The target was a carrier domain-containing protein from Actinomycetes.

Target sequence: MSAESTTREQIASVTAEYLATELKISADGISGADALRDLPGADSMKLLRVVSKLERQWDVEFEDEAIFAVKTVDELVALVEKSVGGDLAKS

Starting nanobody (VHH), numbered sequentially: EVQLVESGGGLVKPGGSLRLSCAASGFTIRRFLSFWFRQAPGKEREFVSAITPSGSTFYADSVKGRFTISRDNAKNSLYLQMNSLRAEDTAVYYCVTSVETGGTTTDYWGQGTLVTVSS

Modelled complex:
């Protein structure tokens, strides 16, 4: 087991926290299978604020086409993990 | 005082181009997430484009390949280059920035600039 396994869990936890804070809902009420646009109070502005916070948290840049292909919480977590994994090769 | 002032709207024929500008004052535009939104008559406000502090750009499907968001940090300004304009692009366009202060986010909106695409 590697630090990458723990990093996925950290990404999932932080993503749920950012969503919960932005949407004013409980992080416990957010499931990985949830569609982002179906979360209570979700709109493009709020979701992009979460995306911007995730970019700052891990110092990554998301591609437009990749982010707009994301539909669920788990897919967003996977995109962050992929982006972080790519950046580890540069450090 | 935080202020966003749009300019560059006008009447243009289908297939034409316009460049919208948004001058920011009272804050540093590079530091925050900025957007263009638009609102057509009888419709809800609609996301058009966004640019993050890191420089990532995002677009609604309806404008991808035709519109380009950009930022000039020296002029503290946000831009939207609109090419291949269509009648359905007719709307009031708003510059929006989510300014974060002390853990609180405040969304500032400009007054809007009207774009009319008509033959």
């Amino acid at each position: 087991m590697s630090a990458e396994s723990t990093t996925r869990e950290q990404i999932a936890s932080v993503t749920a926290e950012y969503l919960a804070t932005e949407l004013k809902i409980s992080a416990d009420g957010i499931s990985g299978a949830d569609a982002l646009r179906d979360l209570p109070g979700a709109d493009s502005m709020k979701l992009l604020r979460v995306v911007s916070k995730l970019e700052r948290q891990w110092d990554v840049e998301f591609e437009d086409e990749a982010i707009f292909a994301v539909k669920t919480v788990d897919e967003l977590v996977a995109l962050v993990e992929k982006s972080v994994g790519g950046d580890l090769a540069k450090s | 005082e935080v202020q966003l002032v749009e300019s560059g709207g006008g009447l243009v024929k289908p297939g034409g181009s316009l460049r919208l500008s948004c001058a920011a004052s009272g804050f540093t535009i590079r530091r925050f997430l900025s957007f263009w939104f638009r609102q057509a008559p009888g419709k809800e406000r609609e996301f058009v484009s966004a640019i993050t502090p890191s420089g990532s750009t995002f677009y609604a499907d309806s404008v991808k390949g035709r519109f380009t968001i950009s930022r000039d940090n020296a002029k503290n300004s946000l831009y939207l280059q609109m090419n291949s304009l269509r009648a359905e692009d007719t709307a009031v366009y708003y510059c929006v920035t989510s300014v974060e202060t002390g853990g609180t986010t405040t969304d500032y909106w400009g007054q809007g600039t009207l774009v009319t695409v008509s033959s």

All complexes were modeled, and the binding outcomes drawn from them were predictions rather than measurements.

Ser56Arg/Val96Met changed a CDR2 serine that hydrogen-bonded to target Glu55 and the Phe62 backbone, and a CDR3 valine that grazed target Met45. When both were introduced, predicted binding weakened sharply. The mutant could not be placed reliably on the target. Arginine may have been too long for the serine's site, but the substitutions were not separated here.

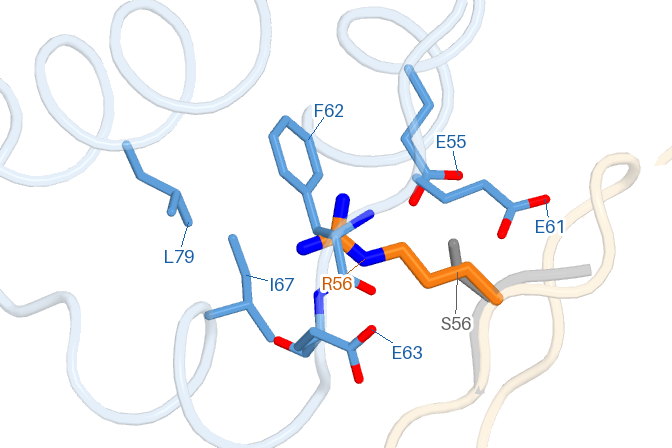
Ser56Arg overlaid on the earlier pose, with the old side chain gray, the new one orange and target residues, including Glu55 and Phe62, blue. The close-ups each come from a single predicted structure, whose polar contacts are dashed; the description keeps to bonds found in a majority of the models.

Phe35His replaced a CDR1 ring that lay against target Met45 and Leu48. In silico, affinity fell far below that of the reference (the best design so far, here the starting nanobody). No dependable binding mode emerged, perhaps because the smaller, more polar histidine covered these hydrophobic side chains poorly.

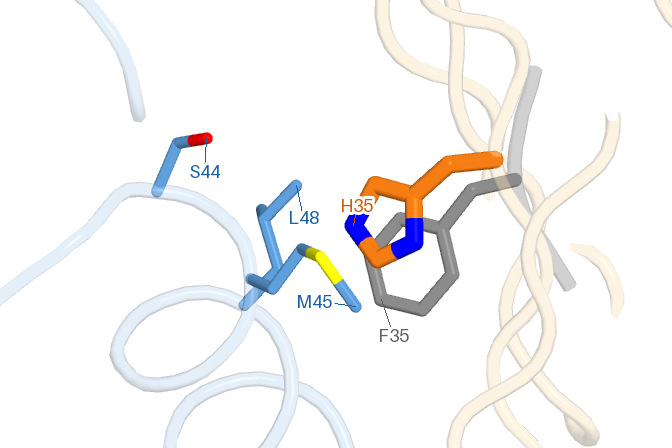
Phe35His beside target Ser44, Met45 and Leu48.

Leu33Ile altered a CDR1 residue in contact with target Leu48 and Arg49. In the model, this mutant looked like an improvement, and it became the reference. Isoleucine kept those contacts and added target Ser52, suggesting that branching nearer the backbone fitted this helical surface better.

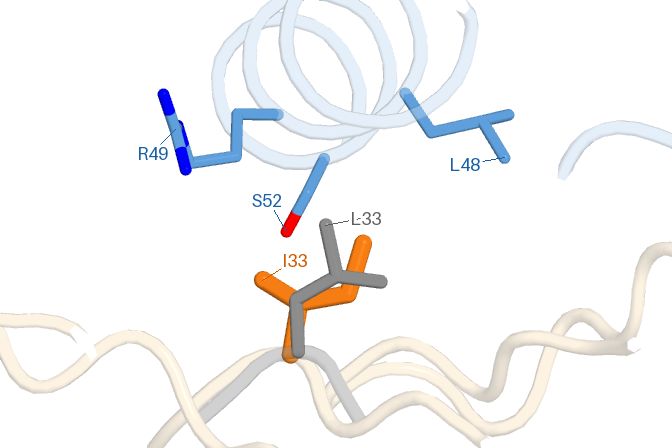
Leu33Ile beside target Leu48, Arg49 and Ser52.

Tyr59Asn/Asp107Asn changed a CDR2 tyrosine whose backbone hydrogen-bonded to target Asp64, and a CDR3 aspartate that touched target Met45 and formed a salt bridge with Arg49. Relative to the reference, predicted affinity was raised, and both substitutions were carried forward. Asn59 kept the backbone bond, Asn107 hydrogen-bonded to target Arg49, and framework Trp109 settled against target Met45. A neutral amide may have been easier than a carboxylate to bury beside methionine, although this mutant isolated neither change.

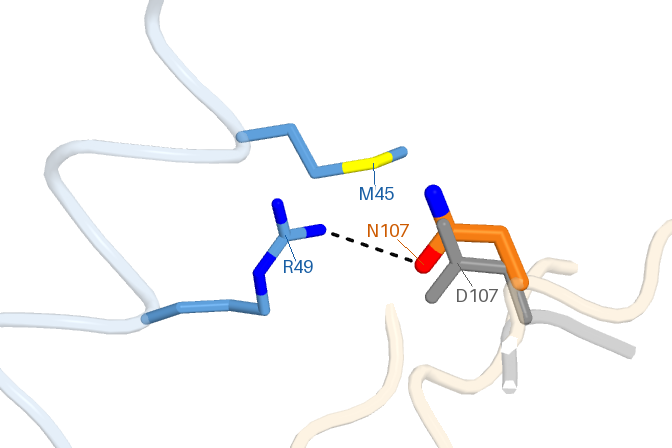
Asp107Asn beside target Met45 and Arg49.

Phe58Met replaced a CDR2 ring nestled among target Leu48, Val51, Phe62, Asp64, Ile67 and Phe68. It was predicted to be a major setback. Methionine reached only Leu48, Ile67 and Phe68, while target Asp64 lost its hydrogen bond to binder Asn59 and its salt bridge with framework Lys64. A flexible chain probably could not fill the site or brace its neighbors as the ring had.

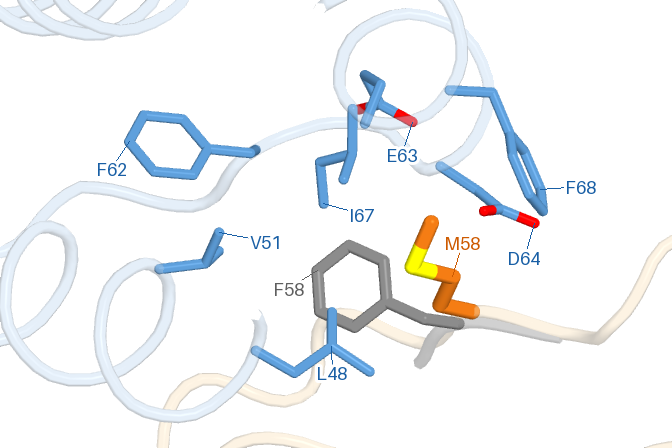
Phe58Met among target Leu48, Val51, Asp64, Ile67 and Phe68.

Ile33Phe changed the CDR1 side chain resting on target Leu48, Arg49 and Ser52. Against the target, the modeled mutant performed far worse than the reference. Its position in the complex was uncertain, possibly because the ring was too bulky for a space that accommodated leucine or isoleucine.

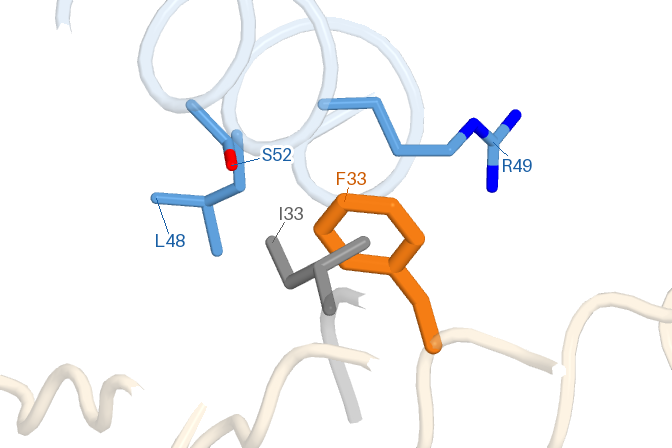
Ile33Phe beside target Leu48, Arg49 and Ser52.

Ile33Leu restored the original residue where isoleucine touched target Leu48, Arg49 and Ser52. With leucine reintroduced, computed binding weakened greatly. Position 33 and binder Thr52 both lost their packing against target Ser52, and binder Ser98 disengaged from target Arg49. The shape of isoleucine thus seemed to support neighboring contacts as well as its own.

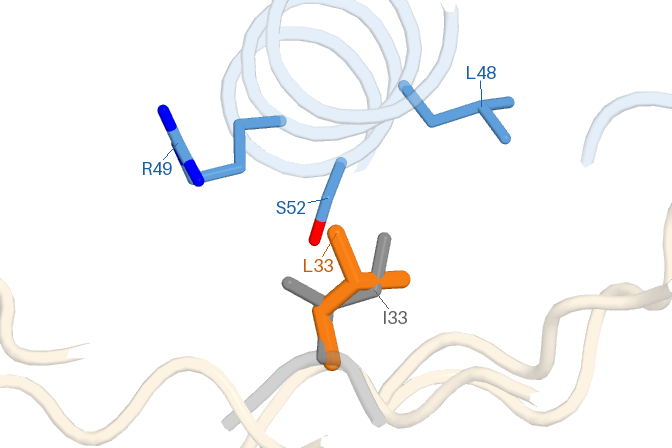
Ile33Leu with target Leu48, Arg49 and Ser52.

Ser56His replaced the CDR2 hydroxyl that hydrogen-bonded to target Glu55. The mutant's calculated affinity declined steeply relative to the reference. No trustworthy complex was obtained. Histidine can also form hydrogen bonds, but its ring probably needed more room than the site offered.

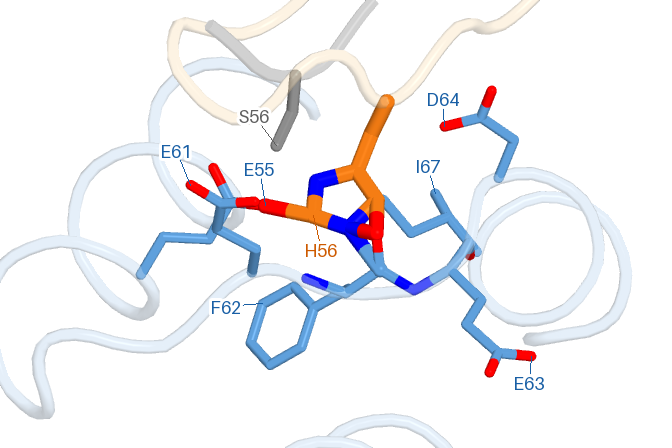
Ser56His near target Glu55, Glu61 and Phe62.

Phe58Thr put a small polar residue in place of the ring contacting target Leu48, Val51, Phe62, Asp64, Ile67 and Phe68. As modeled, it looked like a large step backward. Threonine retained only Leu48 and Ile67. Binder Thr57 gained hydrogen bonds to target Asp64 and binder Ser54 met target Glu61, but binder Asn59 and Lys64 released Asp64, and binder Thr105 left target Arg49. The new contacts apparently could not repay the lost hydrophobic burial.

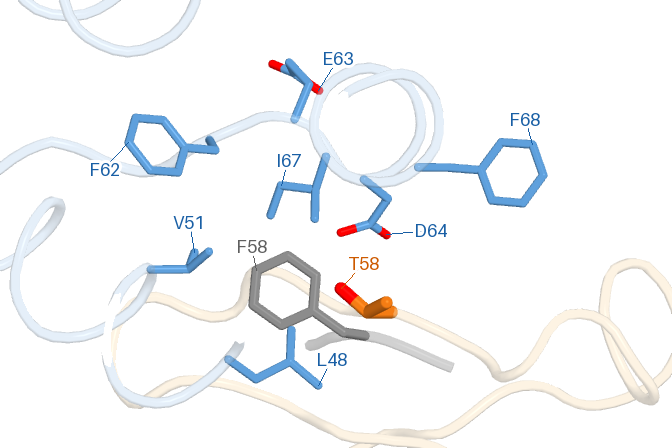
Phe58Thr among target Leu48, Val51, Asp64 and Ile67.

Ser54Val exchanged a CDR2 serine that hydrogen-bonded to target Glu55. Predicted affinity rose above that of the reference, and the substitution was retained. Valine packed against Glu55 instead. Because binder Thr52 and Ser56 also supplied hydrogen bonds to this glutamate, nonpolar contact may have been worth more than another hydroxyl.

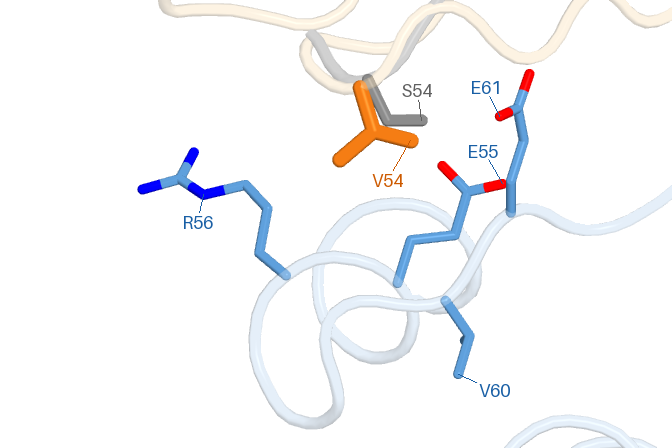
Ser54Val near target Glu55, Arg56 and Glu61.

Ser98Arg changed a CDR3 serine that lay against target Arg49 and hydrogen-bonded to it. The prediction marked it as a severe setback. The mutant had no well-defined placement, plausibly because a long cationic side chain both crowded and repelled Arg49.

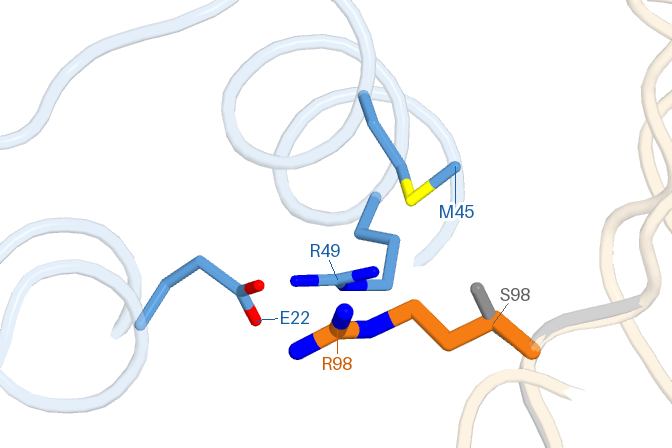
Ser98Arg overlaid on the earlier pose, near target Glu22, Met45 and Arg49.

Asn59Tyr reverted the CDR2 residue whose backbone bonded to target Asp64. In the model, this mutant performed on par with the reference, which kept Asn59. Tyrosine only skimmed target Asp64 and Phe68. This side chain appeared to matter little, pointing to Asp107Asn as the likelier source of the earlier joint gain.

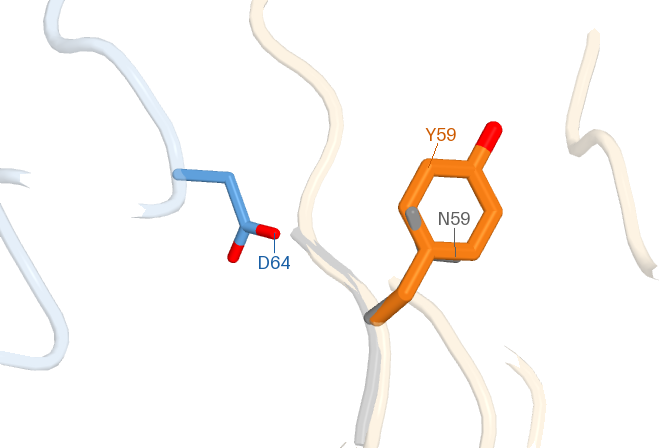
Asn59Tyr beside target Asp64.

Phe58Asp placed a carboxylate where the CDR2 ring met target Leu48, Val51, Asp64, Ile67 and Phe68. On its introduction, predicted binding became much weaker. No reliable arrangement was found. Aspartate would be costly to bury among these hydrophobic residues and was probably also repelled by Asp64.

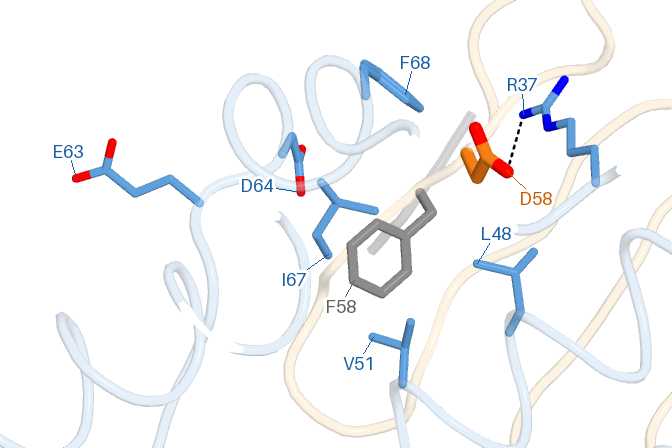
Phe58Asp among target Leu48, Asp64, Ile67 and Phe68.

Ser56Arg, now alone, replaced the serine bonded to target Glu55 and the Phe62 backbone. In silico, affinity dropped far below the reference level. The binding mode was unresolved, so this substitution could disrupt the modeled complex without Val96Met. Although target Glu55, Glu61 and Glu63 offered complementary charge, a close fit seemed to matter more.

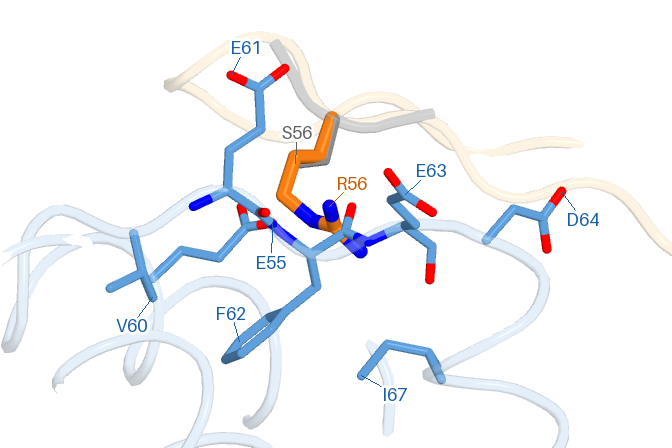
Ser56Arg overlaid on the earlier pose, near target Glu55, Glu61, Phe62 and Glu63.

Phe58Val shortened the side chain spanning target Leu48, Val51, Asp64, Ile67 and Phe68. Computationally, the mutant looked like a step backward. Valine held Leu48, Ile67 and Phe68 but missed Val51 and Asp64, and the salt bridge from binder Lys64 disappeared. It presumably offered suitable chemistry but too little volume.

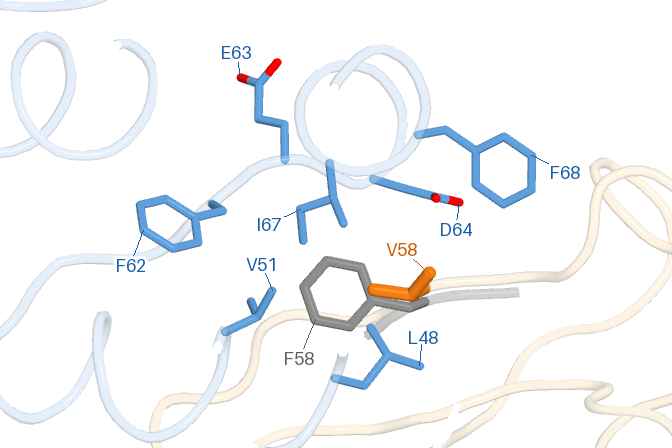
Phe58Val among target Leu48, Val51, Ile67 and Phe68.

Ser56Asn/Phe58Val changed both the serine bonded to target Glu55 and Phe62 and the ring seated between target Leu48 and Ile67. Relative to the reference, predicted affinity was greatly lowered. Unlike Phe58Val alone, the pair could not be positioned with confidence, suggesting that even asparagine was too large at position 56, at least alongside Val58.

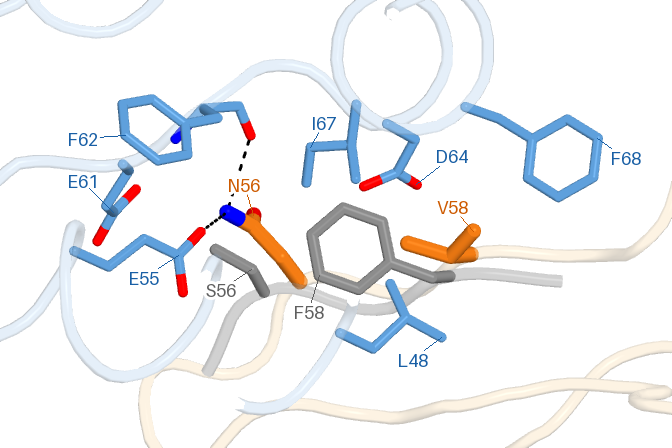
Ser56Asn/Phe58Val with target Leu48, Glu55, Phe62 and Ile67.

Phe58Ile put a branched aliphatic residue in place of the ring touching target Leu48, Val51, Asp64, Ile67 and Phe68. It was computed to be a large setback. Only the Leu48 and Ile67 contacts survived, again implying a need for the broad, flat ring. The missing Phe68 contact may partly explain why isoleucine fared worse than the smaller valine.

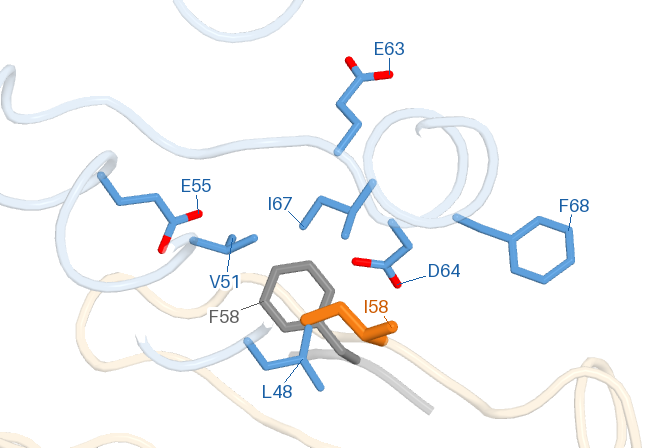
Phe58Ile among target Leu48, Val51, Ile67 and Phe68.

Gly55Arg/Asn59Tyr changed a CDR2 glycine that brushed target Glu61 and the asparagine whose backbone bonded to target Asp64. The mutant was predicted to perform far worse than the reference. Tyr59 kept the backbone bond, whereas Arg55 found no stable partner. Since Asn59Tyr alone had been neutral, Gly55Arg was the probable cause. The contacts did not explain the loss, though the loop may have needed glycine's backbone freedom.

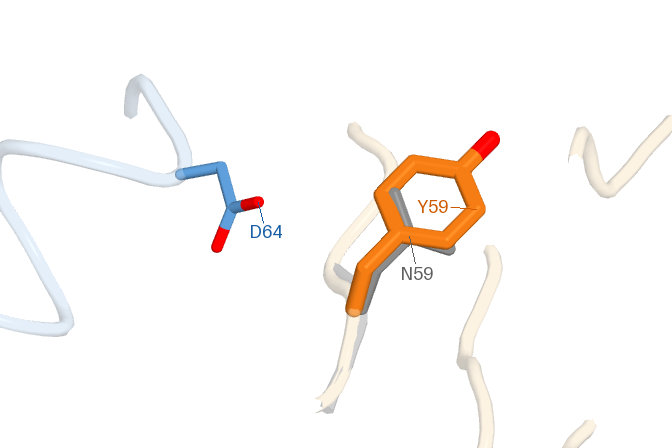
Asn59Tyr, from the double mutant, beside target Asp64.

Pro53Asp/Thr57Tyr altered CDR2 residues at the fringe of the interface, the proline near target Ser52 and Arg56 and the threonine near target Asp64. With both introduced, modeled binding weakened. Asp53 gained a hydrogen bond to Ser52 and a salt bridge with Arg56, Tyr57 stayed marginal, and binder Phe58 lost contact with target Phe68. Removing proline's rigidity or adding tyrosine's bulk may have shifted the loop, but neither was tested alone.

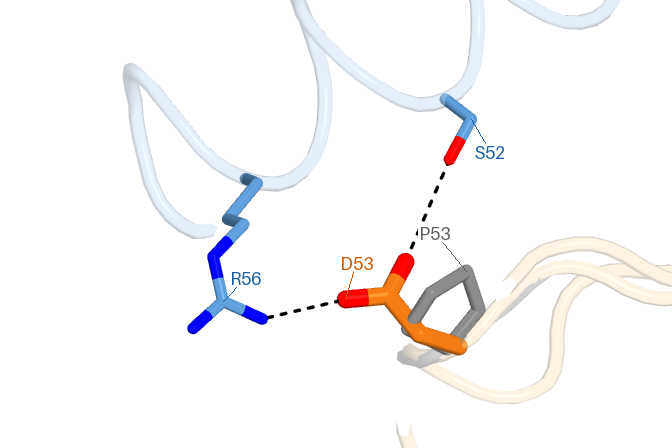
Pro53Asp beside target Ser52 and Arg56.

The best design overall carried Leu33Ile/Ser54Val/Tyr59Asn/Asp107Asn. It had a confidently modeled interface and was predicted to bind far better than the starting nanobody.

Final sequence: EVQLVESGGGLVKPGGSLRLSCAASGFTIRRFISFWFRQAPGKEREFVSAITPVGSTFNADSVKGRFTISRDNAKNSLYLQMNSLRAEDTAVYYCVTSVETGGTTTNYWGQGTLVTVSS

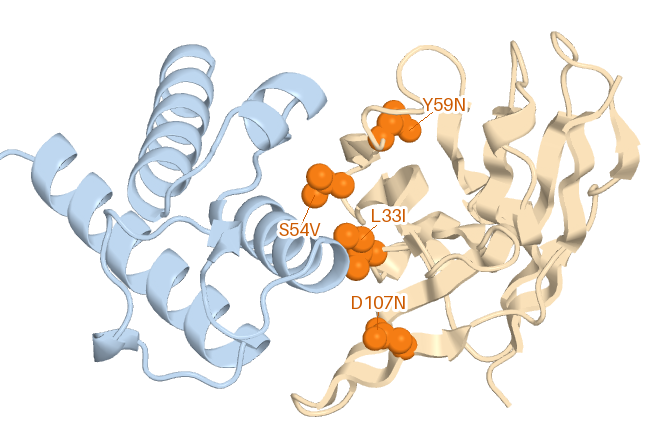
The final complex, with the target pale blue, the binder pale orange and the Leu33Ile/Ser54Val/Tyr59Asn/Asp107Asn side chains as orange spheres.

Taken together, the predictions favored a binder with closely fitted hydrophobic side chains around target Met45, Leu48, Val51, Ile67 and Phe68. Binder Phe58 outperformed every replacement tried, Phe35 was preferred to histidine, and Ile33 to both leucine and phenylalanine. Framework Phe37, Phe47 and Trp109 completed this surface but were not varied.

Around that core, the models favored compact residues. Target Glu55 was served by hydrogen bonds from binder Thr52 and Ser56 and by packing from Val54. Target Arg49 was met by neutral polar side chains at binder Ser98, Thr105 and Asn107. Target Asp64 paired with binder Lys64 and the backbone of position 59, where asparagine and tyrosine were both tolerated. The predictions argued against enlarging binder Ser56, introducing arginine at positions 55 or 98, or accepting new polar contacts at the expense of the packing around Phe58.